Designing a nanobody against the Cdc45 homolog of Saccharolobus solfataricus

A site that mixes exposed backbone, hydrophobic side chains and charges of both signs poses a chemical problem: a binder must cover the nonpolar surface while compensating the polar groups it removes from water. The cell division control protein 45 homolog of Saccharolobus solfataricus presents such a site, where a strand runs beside helices and loops.

Target sequence: MVKRNSKEIVMEVFLGEPNNQEIREVVRNVYSKDNLCLSAYYSIEPILFSFIISKNTKNSFTLSFIPEECETQIRLDANGKWIIDNKKKYFLGQNSFCSYLPITAEDVLPIVSCIITSTILDRRSLSEWELETIREMEKFDMTIEKNLKIPAYKTLPAFLSLMFSLDPYIPGISGNRENAISLIREVNASEISKLEDLNESQLNTLLFRIISTIVKENPKFTRDDIITDRFFYLDYDILELAFSLIYSFDTIGSNEILQFVLSSSYAEALISRFRQTLSKGFSINSIENKQSYYIVETSNLTSPLLAQIILLQLQKIRRDKMIVIRDNDRLFTSRFFIPSVKKEGLIKIDDRVKNLIGI

Starting nanobody (VHH): EVQLVESGGGLVKPGGSLRLSCAASGFTFSSYAMYWFRQAPGKEREFVSAIKSGGSTTYADSVKGRFTISRDNAKNSLYLQMNSLRAEDTAVYYCVTNTREYRLRIQIKWGQGTLVTVSS

The two are predicted to dock like this:
Amino acid sequence: MVKRNSKEIVMEVFLGEPNNQEIREVVRNVYSKDNLCLSAYYSIEPILFSFIISKNTKNSFTLSFIPEECETQIRLDANGKWIIDNKKKYFLGQNSFCSYLPITAEDVLPIVSCIITSTILDRRSLSEWELETIREMEKFDMTIEKNLKIPAYKTLPAFLSLMFSLDPYIPGISGNRENAISLIREVNASEISKLEDLNESQLNTLLFRIISTIVKENPKFTRDDIITDRFFYLDYDILELAFSLIYSFDTIGSNEILQFVLSSSYAEALISRFRQTLSKGFSINSIENKQSYYIVETSNLTSPLLAQIILLQLQKIRRDKMIVIRDNDRLFTSRFFIPSVKKEGLIKIDDRVKNLIGI
Amino acid sequence: EVQLVESGGGLVKPGGSLRLSCAASGFTFSSYAMYWFRQAPGKEREFVSAIKSGGSTTYADSVKGRFTISRDNAKNSLYLQMNSLRAEDTAVYYCVTNTREYRLRIQIKWGQGTLVTVSS
């Protein structure tokens, strides 16, 4: 029996750990190519990563959703995230692909938004590497603070911030204007007060009510799930912006993502569209668990991907089947859930699609 | 194959005007968004303007009110009307598109660029 030396044992222990400097160098090499073909899976993080890189290619850039078509590939599997370049594989663990991009002033907002959307979709916390990457952006005036995981915490009336909260989803409050107003009154605040303006007594009462409500659906929910690191850049709340990106990506398509990457001021249009949609109120009315899909009956919640994010928190579904939205007479899904379809955004369930998904 | 050829660059005095053109071929021009970017010497590429297939437009703050993007789908042509030019507008201007061809691809193509020099 041959014993391994301590260096071989240490290397085996860390084979599952990312070599962050090596990955950064690979990404820098990919970033510098004049012509780039990149194979990826259809999701907002790979698309943001790809579009940020595309600004630096001299001649042409192709993002392919055909598996293994390009020699440069970004993949997700059961173990985590991978970059493949020139047949060599690099393991990222759970880290966002965007956490390895060169950080420039013009790309701060797209990069941090990519990292935060990655954590939302993956249902995970930031890694130490990702947080270190975001802290490098403080030299560009990124603000980092530990506070409420509630959107637009500093800028909106508190009842709108609560009404707009999708992660955490607050049963009876999220999407419900009247109940959000009632909760703010219960903590002895006016409906025009901002969450930032609450004193400690009001905040503690609010947190107690929120946690008590969520725990009924998710017993593992704790204070650490609603008091988290918060990120602000150019007065944008990155949590709110991340959800705004997910909404427009899922309902409209990747052109909205490209416009945002090309001009960071497009964030205003993304946030405005999202707020206008949420301000109408929304509800999830019922869920039917079919063999190959979930039918989710909603009012005014048009994004199947946002519905999935909510329903996973409520432990009403698994990440094993596509989401189909039923809203009155409309039956639809989105391109995210049908990866072989060319059309982006919302996909009406017609006879062709019914045959594809077995309805 | 997608091809983008810019033209119309040149030397112009501050306060002057210039109209850039981009001739596009190799794709269904009317179906896709078109973009103008610029790159000043020693600087990174900078977004200037976009026009969606439906005609809606977006502009960088530095050019709003001075530049107008337009397209002519019958001629497969993109335009940038630049008015009230300033020295800081000196750059190589690029025509850019993204296309979504059959086989699940997004392609972003850059033209060769046309030089605009704003100097007294």

Residues are numbered sequentially along each chain, not by an antibody scheme. All structures and binding effects here come from computation rather than measurement. Each variant is built on and compared with the reference, the best design so far, which is initially the starting nanobody.

1. I108R replaces a CDR3 isoleucine that rests against target F51 and F61 and shares a backbone hydrogen bond with F61. The edit is computed to be strongly unfavorable and is dropped. The variant cannot be placed reliably on the target, so its contacts are unknown, but a charge probably fits poorly between two aromatic rings.

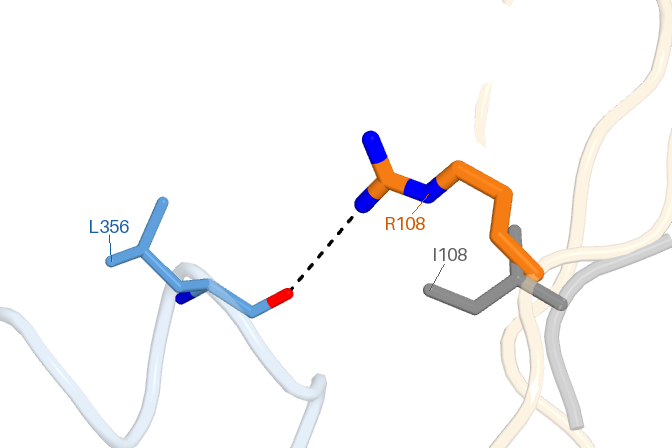
I108R is shown near target L356 with the old binder laid onto the new pose, the old side chain in gray, the new in orange and the target residue in blue. Here and below, any dashes link polar atoms that lie close in one sampled model; the text goes by what most predictions agree on, which may be fewer bonds.

2. A50L enlarges a CDR2 alanine that only grazes target Q259. It is predicted to be neutral, and the reference stands. The leucine lies against Q259, while binder I108 loses contact with target F51, so small gains and losses may cancel.

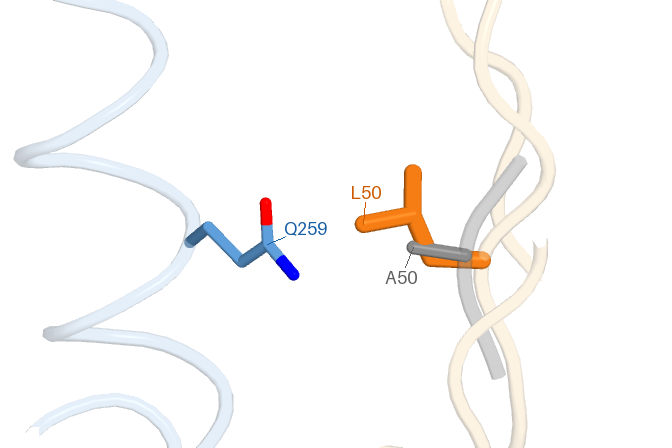
A50L is shown beside target Q259.

3. L104E puts an acid in place of a CDR3 leucine that contacts target F65, I66 and S340 and pairs with the backbone of F65. Predicted affinity is higher, and this variant becomes the reference. The glutamate keeps the backbone bond and the I66 contact and forms salt bridges with target R335 and K342. It likely benefits from positive charges that leucine could not complement.

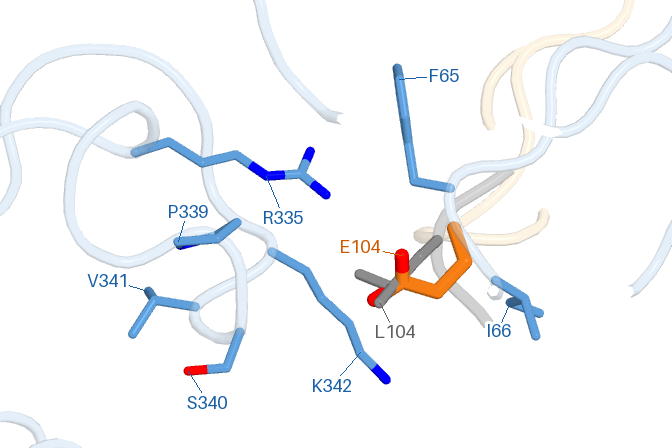
L104E is shown with target F65, I66, R335, S340 and K342.

4. Y35N+I108Q introduces two amides. Binder Y35, in CDR1, leans on target L262, and binder I108 sits against target F51, F61 and L258. A large predicted loss follows, and neither edit is kept. No dependable binding geometry emerges. Removal of hydrophobic contact is a plausible cause, in line with I108R, although the two edits cannot be separated here.

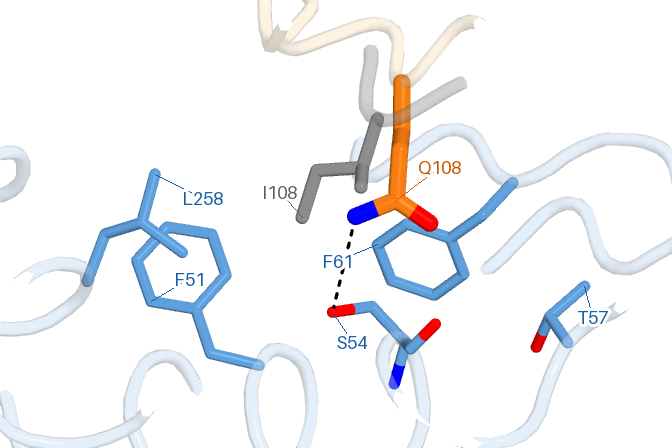
I108Q is shown among target F51, S54, T57, F61 and L258.

5. K52M+K109S replaces two binder lysines with marginal contacts, K52 to target Q259 and Y266, and K109 to target N59 and S60. Predicted affinity is essentially unchanged, so the reference stays. Binder M52 meets target Q259, S109 finds no lasting partner, and binder E104 loses its bridge to target R335. Neither lysine appears essential.

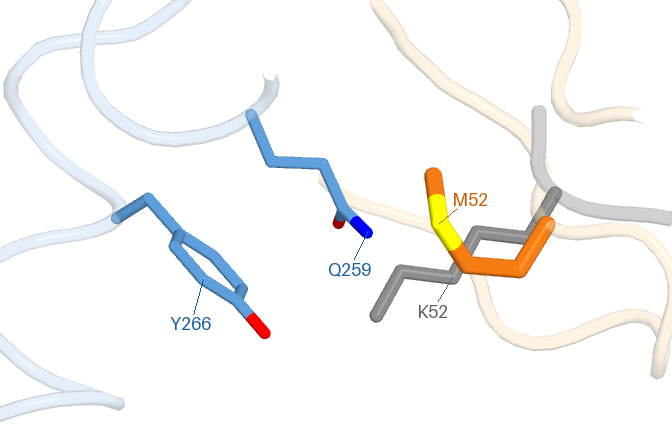
K52M is shown with target Q259 and Y266.

6. K52E+K109Y changes the same lightly engaged lysines to an acid and an aromatic residue. The pair outperforms the reference in silico, and both edits are carried forward. Binder Y109 now lies against target S60, while E52 only brushes target Q259. The ring may cover the strand better, or the lower positive charge may help, but neither edit can be credited alone.

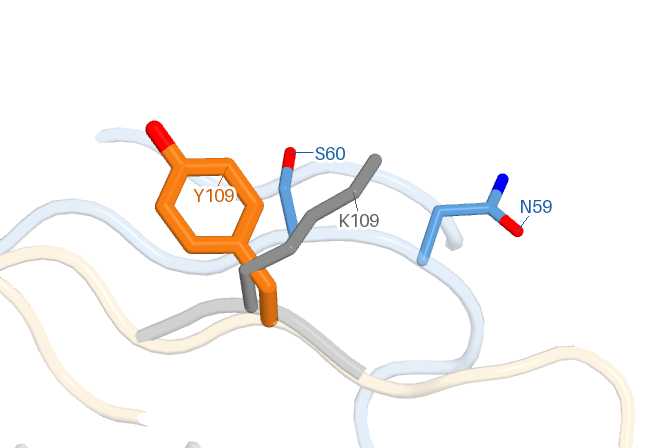
K109Y is shown beside target N59 and S60.

7. R103Y exchanges a CDR3 arginine that rests on target K342. The computed effect is neutral, and the arginine stays. The tyrosine spreads across target K342, K343 and E344, and its backbone hydrogen-bonds to target R335. Binder W110, however, loses its backbone bond to target N59, which may offset the added contact.

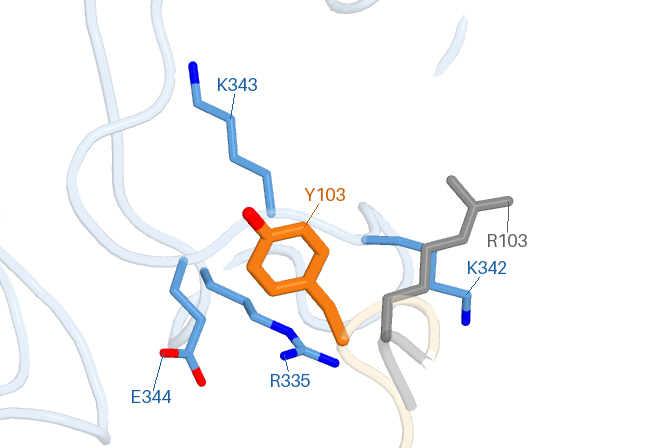
R103Y is shown with target R335, K342, K343 and E344.

8. R103S puts a small polar residue in place of the same arginine, next to target K342. This variant performs on a par with the reference in silico and is set aside. The serine touches K342, hydrogen-bonds to that residue's backbone and uses its own backbone to bond to target R335. Side-chain size seems to matter little here.

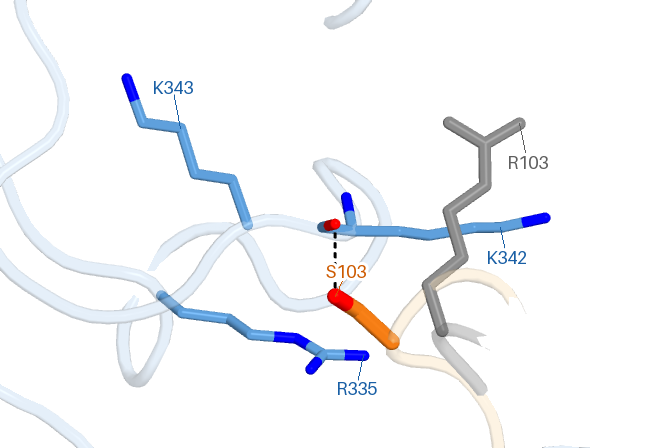
R103S is shown with target R335, K342 and K343.

9. I106W enlarges a CDR3 isoleucine that nestles against target F51, L63 and F65 and pairs with the L63 backbone. The edit is predicted to be beneficial and joins the reference. Tryptophan retains those contacts, reaches target S254, N255 and L258, and hydrogen-bonds to S254. The indole probably fills space that isoleucine left open, with its NH suiting the pocket's polar edge. Elsewhere, binder Y35 gains a hydrogen bond to target Q259, and binder E104 gives up its bridge to target K342.

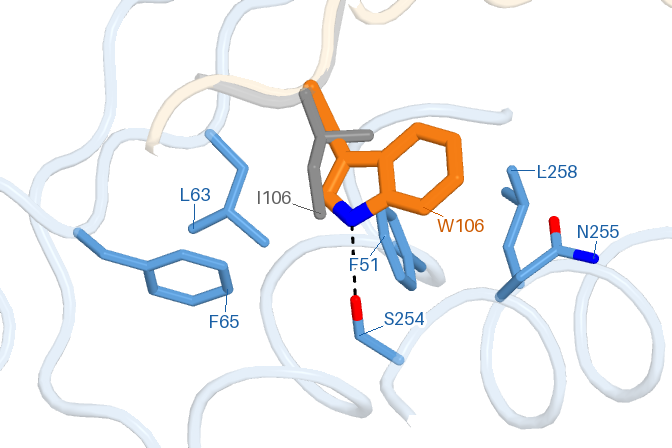
I106W is shown among target F51, L63, F65, S254, N255 and L258.

10. R103Y is now made alongside binder W106, where the arginine only skims target F65, R335, K342 and K343. The result is a slight predicted loss, and the edit is not kept. The tyrosine makes the same contacts as before, but binder R100 loses its hydrogen bond to target S254, and binder E104 switches its bridge from target R335 to K342. The small difference from variant 7 may reflect the altered surroundings.

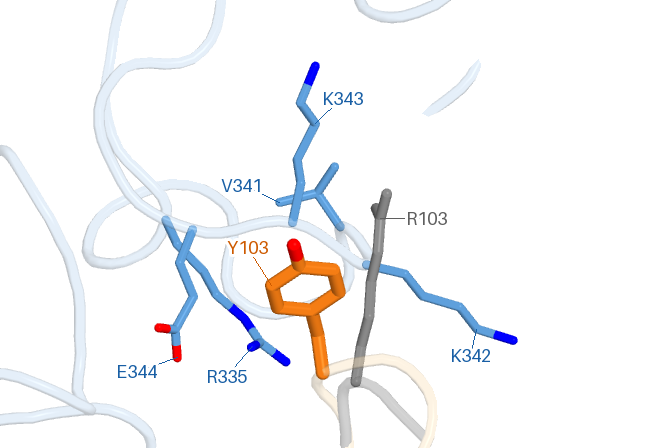
R103Y is shown with target R335, V341, K342, K343 and E344.

11. Q107T shortens a CDR3 glutamine that makes only glancing contact with target F61 and T62. Predicted affinity is lower, so glutamine remains. The threonine gains a hydrogen bond to target T62, but neighboring binder I108 no longer rests against target F61. A branch close to the backbone may disturb how this stretch sits on the target strand.

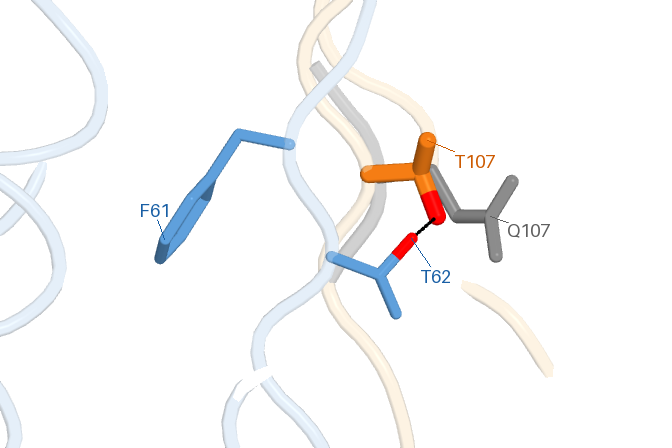
Q107T is shown beside target F61 and T62.

12. Q107V gives the same position, at the fringe of target F61 and T62, a nonpolar side chain. The variant underperforms in silico and is discarded. Valine adds no appreciable contact, and binder R100 loses its bond to target S254. Threonine and valine are both beta-branched, which suggests a problem of shape, though the contacts reveal no shared loss that explains it.

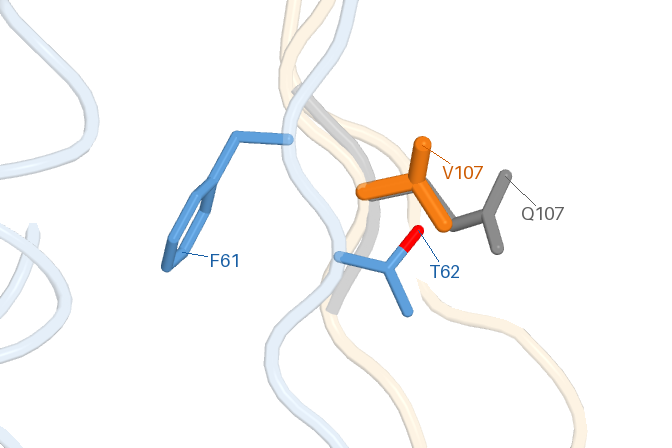
Q107V is shown beside target F61 and T62.

13. W106K replaces the tryptophan that spans target F51, L63, F65, S254, N255 and L258. It is predicted to be strongly deleterious, and tryptophan is retained. The lysine hydrogen-bonds to target S254 and N255 and forms a salt bridge with target E344, but loses side-chain contact with L63 and L258. The new polar bonds probably cannot repay the lost packing and the cost of drawing a charge out of water.

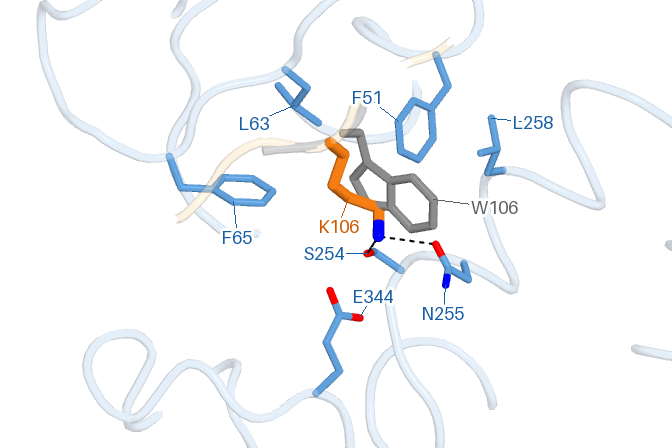
W106K is shown among target F51, L63, F65, S254, N255, L258 and E344.

14. R105Y replaces a CDR3 arginine that lies across target T62 and S64 and forms a salt bridge with target E69. Predicted affinity is much lower, leaving the reference unchanged. The tyrosine contacts target S64, I66 and E69 and hydrogen-bonds to E69, but a neutral hydroxyl is likely a poor substitute for the charge pair. Binder E104 also loses its bridge to target R335, and binder W110 its bond to the backbone of target S54.

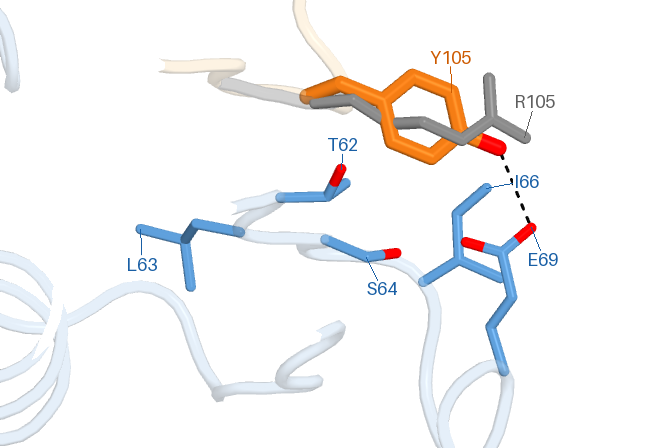
R105Y is shown with target T62, L63, S64, I66 and E69.

The best design overall is variant 9, which carries K52E+L104E+I106W+K109Y. It far outperforms the starting nanobody in silico, and its interface is modelled with confidence.

Final sequence: EVQLVESGGGLVKPGGSLRLSCAASGFTFSSYAMYWFRQAPGKEREFVSAIESGGSTTYADSVKGRFTISRDNAKNSLYLQMNSLRAEDTAVYYCVTNTREYRERWQIYWGQGTLVTVSS

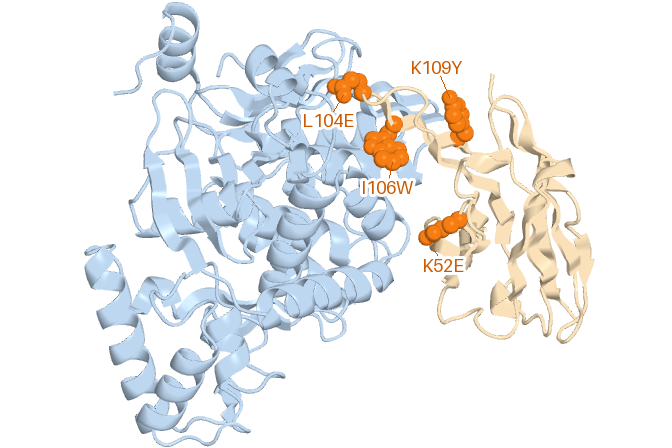
The final complex is shown with the target in pale blue, the binder in pale orange and the side chains that differ from the start as orange spheres.

The predictions favor a binder that runs along the target strand, with binder positions 104, 106, 108 and 110 pairing backbone to backbone with target F65, L63, F61 and N59. Toward the hydrophobic patch around target F51, they favor tryptophan at binder position 106 and isoleucine at 108. Nearby they favor complementary charges: binder E104 by target R335 and K342, and binder R105 by target E69. Binder Y35 and F37 cover target L262, and binder R100 bridges to target E344, though none is varied alone. Binder E52 and Y109 are favored as a pair, while position 103 is fairly tolerant.

On the binder, the predictions argue against a positive charge at 106 or 108, amides at 35 and 108 together, beta-branched residues at 107, and trading the arginine at 105 for tyrosine. They favor preserving hydrophobic packing and well-placed charge pairs over adding hydrogen bonds at their expense.